# Shaping a minibinder for an M24 family metallopeptidase

The starting design is a 69-residue minibinder set against an M24 family metallopeptidase from an unclassified Paenibacillus, possibly one domain of that protein. Every structure and binding effect here is computed, not measured.

Target: MASGIRSSYPHGEASHKEIERGDTVILDFGATYEGYVSDITRTIAVGQPDSRLDDSYYLVLEAQKAGLRAIRSGMKSKELDSIIRAPFIREGMNAHFTHGAGHSIGLDIHEAPYISSRSEHKFAEHTIMTIEPGLYFQGVGGVRIEDDVLVKSEDNCTLSKSPKSDLLVLPFY

Starting design: MRVELSDGEYLDLTLVNGNMVITESNGVVYSSEAQPDLTDERMAQQFSLSPEDEKKVLAAIREFREENQ

Modelled complex:
Amino acid sequence: MASGIRSSYPHGEASHKEIERGDTVILDFGATYEGYVSDITRTIAVGQPDSRLDDSYYLVLEAQKAGLRAIRSGMKSKELDSIIRAPFIREGMNAHFTHGAGHSIGLDIHEAPYISSRSEHKFAEHTIMTIEPGLYFQGVGGVRIEDDVLVKSEDNCTLSKSPKSDLLVLPFY
Amino acid sequence: MRVELSDGEYLDLTLVNGNMVITESNGVVYSSEAQPDLTDERMAQQFSLSPEDEKKVLAAIREFREENQ
């Protein structure tokens, strides 16, 4: 879990920093269920966040949903990367996305293939991929949304179903 | 540190707030802090490079970490 300034670092680790009003909190969960390893990230706010973080939440959601809708067997990894990055490029934010857009899940939580701007690799049917764009602003905070998707020949199946449509803002005293 | 790749592109390794940051010549950025559980081998794999370039990048990552301890 990462919050506030720590959430400005992708996959930031817990620290001694206390949660403050206006922080975003990145919650990254993994579990094993019936041989499946899951990797799910959601972002919440504690008190109303800086408008840049609020706007970034919905931009990240747009990018993440675009990736979920697009991934298919036979699609090249670099094509999917381009689709996911497109909203960030449109808004001049691509430099704030400082990690890969996703990877395969197998026996290990992080396996090849990776979603990469350079990869000619075509996704295989029955591959499980994460789709996990994020935007990070040093000194302010960050946002990441991640789901696991099963690749199929003509469609795909999002395996994680945790709510993400709105930035959840928790009260802060 | 710049790592020249066989396709004419490059990766730049820099230190930002004590963390290694790798920037592709196309502007795509990776931060080691972003992926703290990734081994150096898997970090080099993310760039989808030829086996030769991947070995070069892995060696560069290890050299960079050693120089910035």
């Amino acid at each position: 879990m990462a919050s506030g300034i720590r959430s400005s670092y992708p996959h930031g680790e817990a620290s001694h920093k206390e949660i403050e009003r206006g922080d975003t909190v990145i919650l990254d969960f993994g579990a094993t269920y019936e041989g499946y390893v899951s990797d799910i990230t959601r972002t919440i706010a504690v008190g109303q966040p800086d408008s840049r973080l609020d706007d970034s939440y919905y931009l990240v959601l747009e990018a993440q949903k675009a990736g979920l809708r697009a991934i298919r067997s036979g699609m090249k990894s670099k094509e999917l990367d381009s689709i996911i990055r497109a909203p960030f490029i449109r808004e001049g934010m691509n430099a704030h996305f400082t990690h890969g857009a996703g990877h395969s899940i197998g026996l290990d939580i992080h396996e090849a293939p990776y979603i990469s701007s350079r990869s000619e690799h075509k996704f295989a049917e029955h591959t499980i991929m994460t789709i996990e764009p994020g935007l990070y602003f040093q000194g302010v905070g960050g946002v990441r949304i991640e789901d696991d998707v099963l690749v199929k020949s003509e469609d795909n199946c999002t395996l994680s179903k945790s709510p993400k449509s709105d930035l959840l803002v928790l009260p802060f005293y | 540190m710049r790592v020249e790749l066989s396709d004419g592109e490059y990766l730049d390794l820099t230190l930002v707030n004590g963390n290694m940051v790798i920037t592709e010549s196309n502007g795509v950025v990776y931060s080691s802090e972003a992926q703290p559980d990734l081994t150096d081998e898997r970090m080099a794999q993310q760039f989808s490079l030829s086996p030769e370039d991947e070995k070069k990048v892995l060696a560069a990552i290890r050299e960079f970490r050693e120089e910035n301890q």

The binder's fourth strand lies along the target, with S31 pairing backbone to backbone with target T98. Binder D7 forms a salt bridge with target R118, while the loop after that strand and the first helix touch neighbouring target loops. Each round edits the working design, the best one so far.

## The loops at the interface

Round 1. Binder A34, in the loop after strand 4, rests against target P10. Would we expect to regret ordering A34L?

Prediction: not really; binding is about unchanged. The leucine packs against target T98 and Y136 instead, apparently trading one contact for others of similar worth. A34 stays.

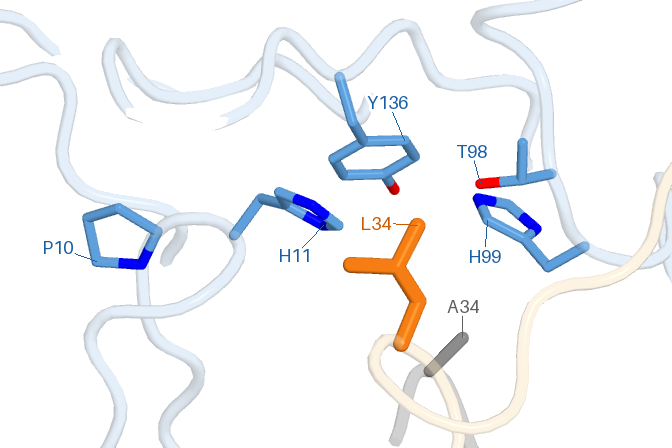
A34L near target P10, T98 and Y136, with the old side chain gray, the new one orange and target residues blue. The close-ups each come from a single predicted structure, whose polar contacts are dashed; the text counts only contacts that most of the models share.

Round 2. Next door, binder Q35 only grazes target H99. Is Q35L a favourable change?

Prediction: neutral, neither favourable nor harmful. Leucine settles against H99, but this extra nonpolar contact seems to add little. The edit is not kept.

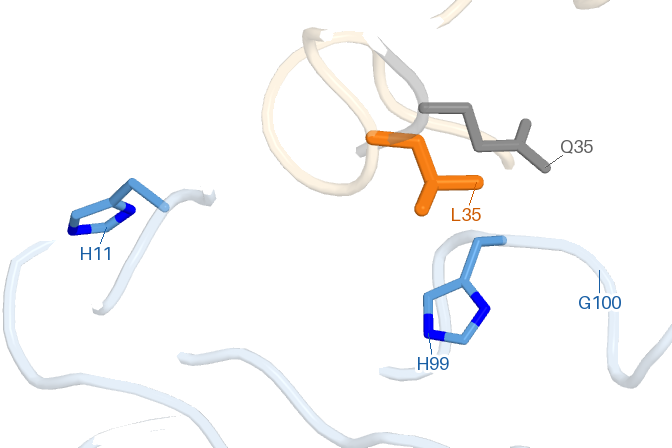
Q35L with target H11, H99 and G100.

Round 3. Binder S48, just after helix 1, sits against target S119. Is S48A an upgrade or a downgrade?

Prediction: neither; a sideways move. Alanine keeps that contact, and binder Q46 gains a backbone hydrogen bond to target S116. The serine hydroxyl appears dispensable here, though S48 stays in the working design.

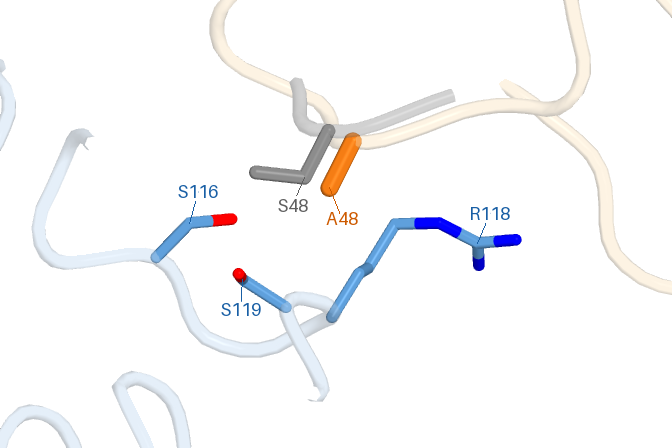
S48A with target S116, R118 and S119.

Round 4. Binder N17, in a loop between strands, brushes target Q138. Would N17D be an order to regret?

Prediction: not really; binding holds about level. Aspartate touches Q138 just as lightly, so its charge probably has little to act on. N17 stays.

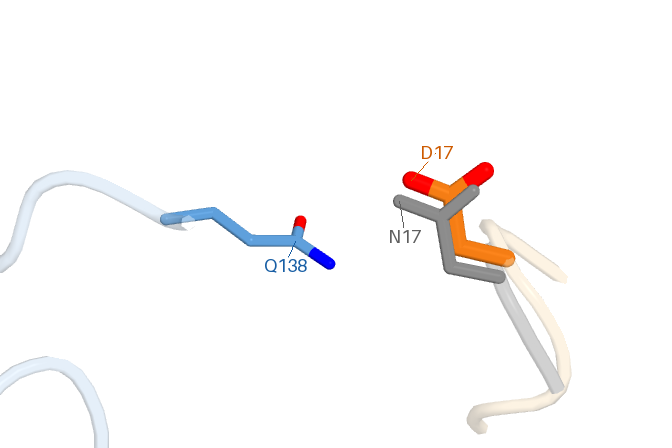
N17D beside target Q138, with the old binder laid onto the new pose.

Round 5. Back at binder S48, against target S119, is S48K favourable?

Prediction: no, strongly unfavourable. The binder can no longer be placed confidently on the target. Since alanine is tolerated, lysine may be too long for the space, or its positive charge too close to target R118. The edit is dropped.

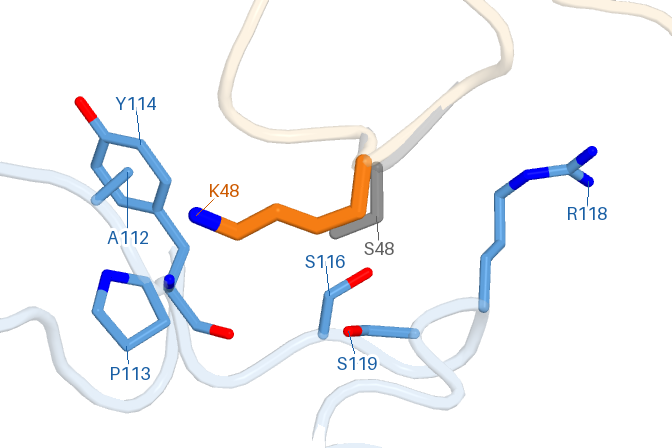
S48K laid onto the earlier design's pose, near target Y114, S116, R118 and S119.

## Helix 1 and the strands

Round 6. Binder F47, at the end of helix 1, makes a backbone hydrogen bond to target R118. Is F47M an upgrade or a downgrade?

Prediction: an upgrade. Methionine only skims target S116 and R118, but binder E24 now forms a salt bridge with R118. Binder Y30 loses touch with target G100, and binder D37 is no longer close to the like charge of target E13, a relief that also comes without benefit in rounds 1 to 3. A flexible side chain replacing a rigid ring may let R118 settle against E24. F47M is carried forward.

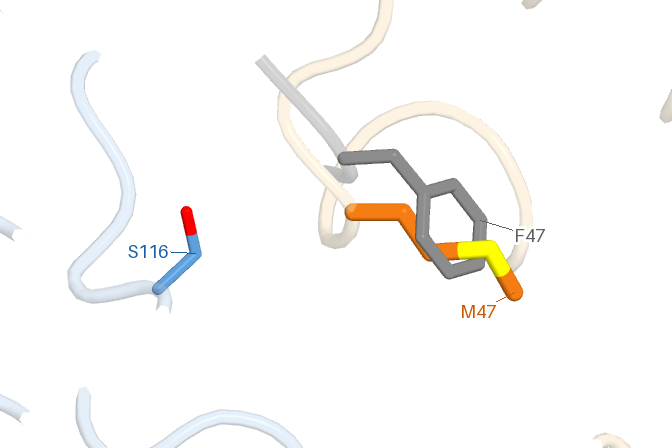
F47M beside target S116.

Round 7. Binder Y30, on strand 4, lies against target H99. Would we regret ordering Y30R?

Prediction: probably; binding gets much worse, with no reliable pose. Arginine gives up the aromatic ring and brings positive charge to the neighbourhood of target R118, either of which could unsettle the strand. Y30 stays.

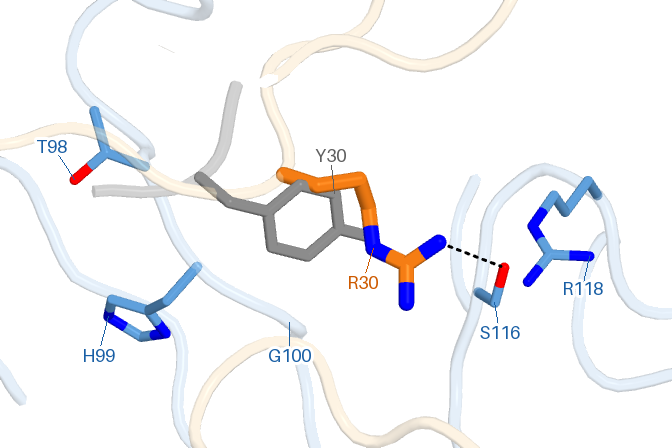
Y30R with target T98, H99, G100 and R118.

Round 8. Binder N19, on strand 3, hardly reaches target Q138. Is N19Q a favourable change?

Prediction: yes, favourable. Glutamine packs against Q138 and hydrogen-bonds to both it and the backbone of target G12, plausibly because an extra methylene extends the amide's reach. Binder V16 and N17 also gain hydrogen bonds to Q138, and binder V29 meets target A95. N19Q joins the working design.

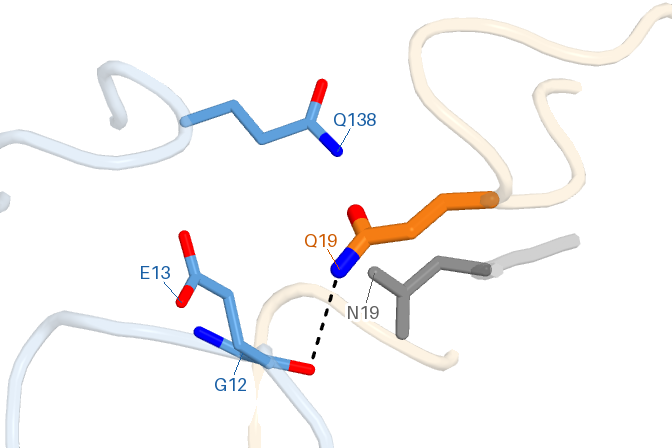
N19Q with target G12, E13 and Q138.

## Across the binding face

Round 9. Binder loop residue S32 and helix 2 residue E54 have no steady target contact. Binder A34 now grazes target T98 and Y136, and R42, in helix 1, lies against target H110. Is S32P/A34P/R42Q/E54Q an upgrade or a downgrade?

Prediction: an upgrade. P34 packs against target H99 and Y136, and its backbone hydrogen-bonds to target R144. P32, Q42 and Q54 make no lasting contact. Binder Q19 loses its hold on target Q138, and binder E24 its hydrogen bond to target S117. The prolines may stiffen the loop in a useful shape, but no single edit can be credited. All four are carried forward.

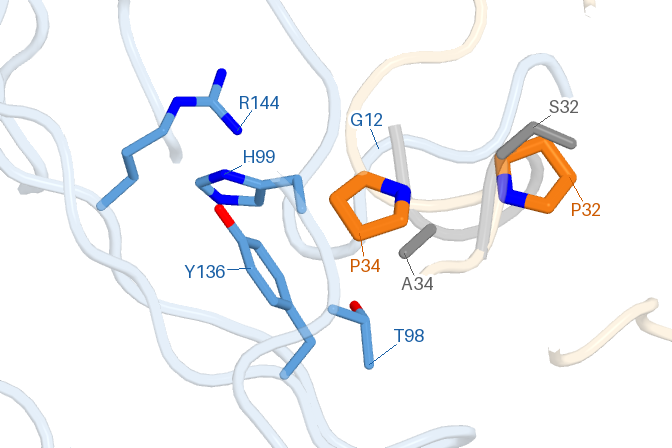
A34P and S32P with target T98, H99, Y136 and R144.

Round 10. Binder V16, on strand 2, makes a backbone hydrogen bond to target Q138, which Q19 now only brushes. Binder E24, on strand 3, pairs with target R118. Q46, in helix 1, hydrogen-bonds to the backbone of target G100 and packs against it and target Y114. Would V16E/Q19K/E24D/Q46S be an order to regret?

Prediction: probably; binding is far worse, and the placement becomes uncertain. The shorter aspartate and serine may fall short of their partners, though the new charges at 16 and 19 could also be responsible. None is kept.

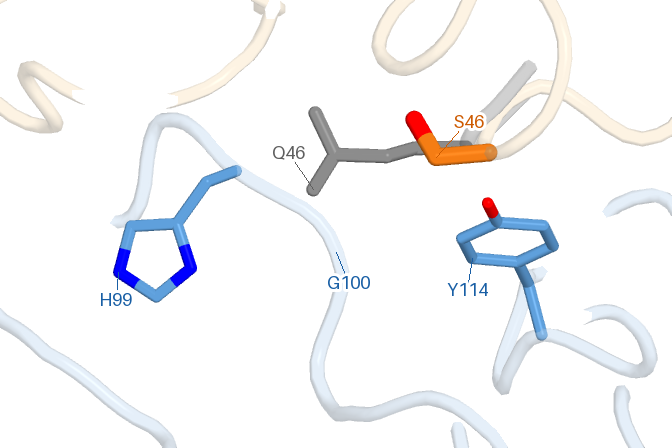
Q46S with target H99, G100 and Y114.

Round 11. Binder D7 has its salt bridge to target R118, and V16 its backbone bond to target Q138. Binder V28, on strand 4, rests on target R85, and Q35 now packs against target H99. Is D7W/V16N/V28H/Q35L favourable?

Prediction: no, strongly unfavourable, with no dependable pose. Tryptophan cannot form the salt bridge, and both valines give way to polar residues less suited to strands. Q35L alone is neutral on the starting design, so suspicion leans toward the other three. The set is dropped.

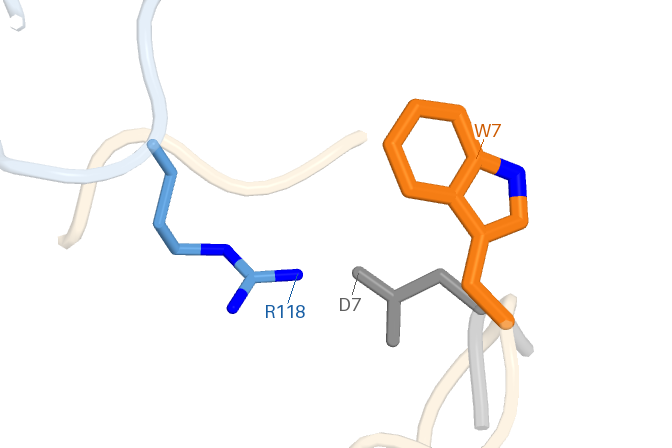
D7W laid onto the earlier design's pose, beside target R118.

## Turns, loops and strand edges

Round 12. Binder N17 now hydrogen-bonds to target Q138. Is N17L an upgrade or a downgrade?

Prediction: neither; a sideways move. Leucine packs against Q138 in place of the hydrogen bond. With aspartate also neutral earlier, this position seems undemanding. N17 stays.

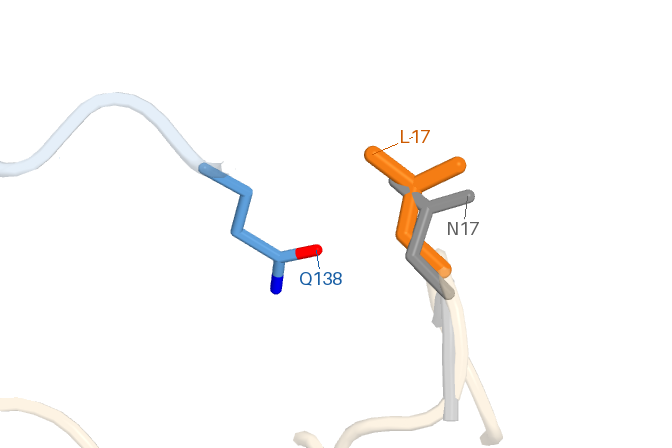
N17L beside target Q138.

Round 13. Binder G27, at the start of strand 4, just touches target N94. Would we regret ordering G27S?

Prediction: probably; binding drops sharply, and no convincing pose emerges. The turn into this strand may need a backbone shape that glycine adopts most easily, or there may be no room for a side chain. G27 stays.

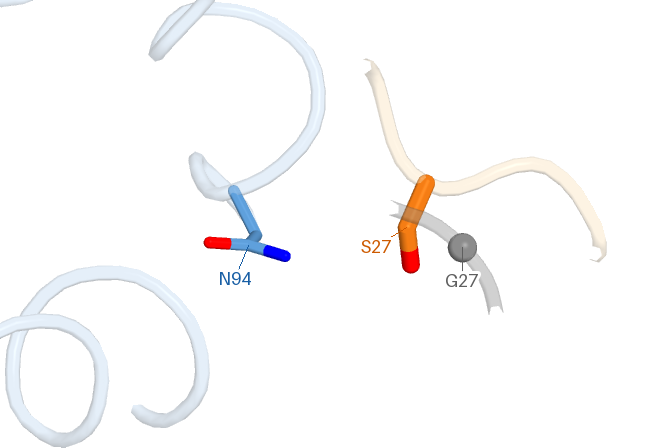
G27S laid onto the earlier design's pose, beside target N94.

Round 14. Binder loop residue P36 sits against target G12. Is P36N a favourable change?

Prediction: no, unfavourable. Asparagine finds no steady partner, and binder P34 loses its backbone bond to target R144. Binder Q19 regains its hydrogen bond to target Q138, and E24 adds contacts with target S117 and R118, without making up the difference. Proline probably helps hold the loop in place, and it stays.

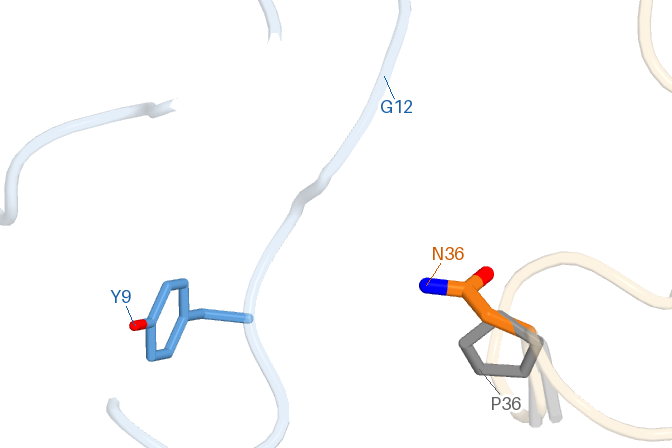
P36N with target Y9 and G12.

Round 15. Binder L5, on strand 1, grazes target R118, and V29, on strand 4, packs against target A95 and T98. Binder Q45, in helix 1, lies against and hydrogen-bonds to target Y114. Binder S48 now hydrogen-bonds to target S116 while touching S119. Is L5F/V29M/Q45E/S48R an upgrade or a downgrade?

Prediction: a large downgrade, leaving the pose unresolved. Arginine at 48 is long and positive like the lysine of round 5, making it a plausible cause, but the other edits cannot be cleared. None is kept.

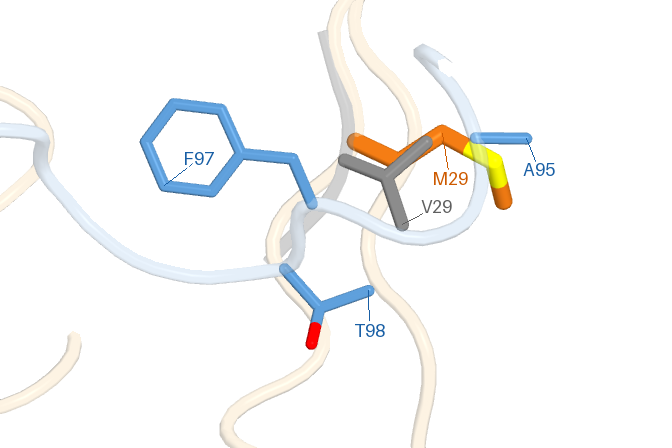
V29M laid onto the earlier design's pose, with target A95, F97 and T98.

Round 16. Binder L5 makes only glancing contact with target R118. Would L5Q be an order to regret?

Prediction: probably; binding gets worse. Glutamine hydrogen-bonds to R118, binder E9 packs against that arginine, and binder E24 bonds to target S117, while binder S48 loses its bond to target S116. These contacts do not readily explain the decline; leucine may support the binder's own fold. L5 stays.

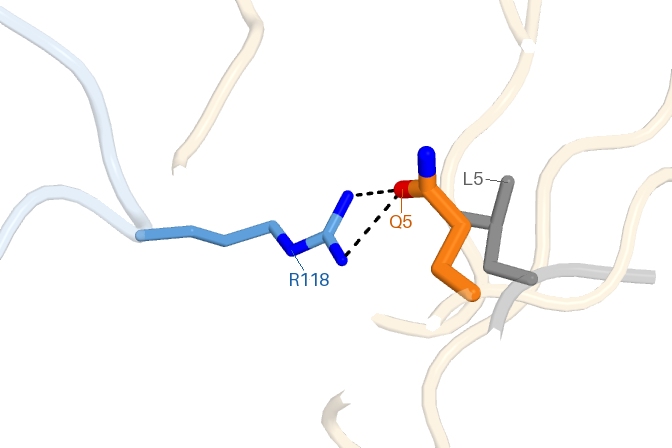
L5Q beside target R118.

## What this target wants

The best design comes from round 9 and carries N19Q/S32P/A34P/R42Q/F47M/E54Q. Its modelled interface is confident, and it is predicted to bind far better than the start.

Final design: MRVELSDGEYLDLTLVNGQMVITESNGVVYSPEPQPDLTDEQMAQQMSLSPEDQKKVLAAIREFREENQ

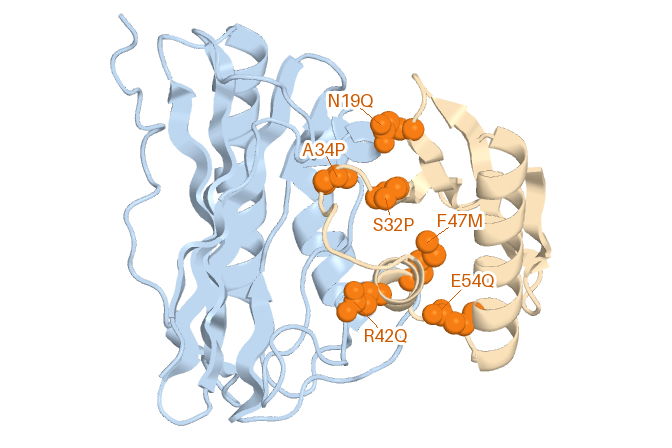
The whole final complex, with the target pale blue, the binder pale orange and side chains that differ from the start as orange spheres.

The predictions favor a binder strand paired through S31 with target T98, with glycine at 27, compact valines at 28 and 29, and an aromatic Y30 against target H99. Around target R118, they favor acidic D7 and E24, with nonpolar L5, M47 and L49 nearby and a small residue at 48.

In the loop after strand 4, they favor proline at 36 and the proline-bearing set that puts P34 against target H99 and Y136. Binder glutamines 45 and 46 supply hydrogen bonds to target Y114 and G100, though neither is tested alone. Near target Q138, glutamine is preferred to asparagine at binder position 19, while 17 is forgiving.

The predictions argue against long, positive side chains at binder positions 30 and 48, against adding even serine's small side chain at 27, and against giving up L5 or P36 for a polar amide.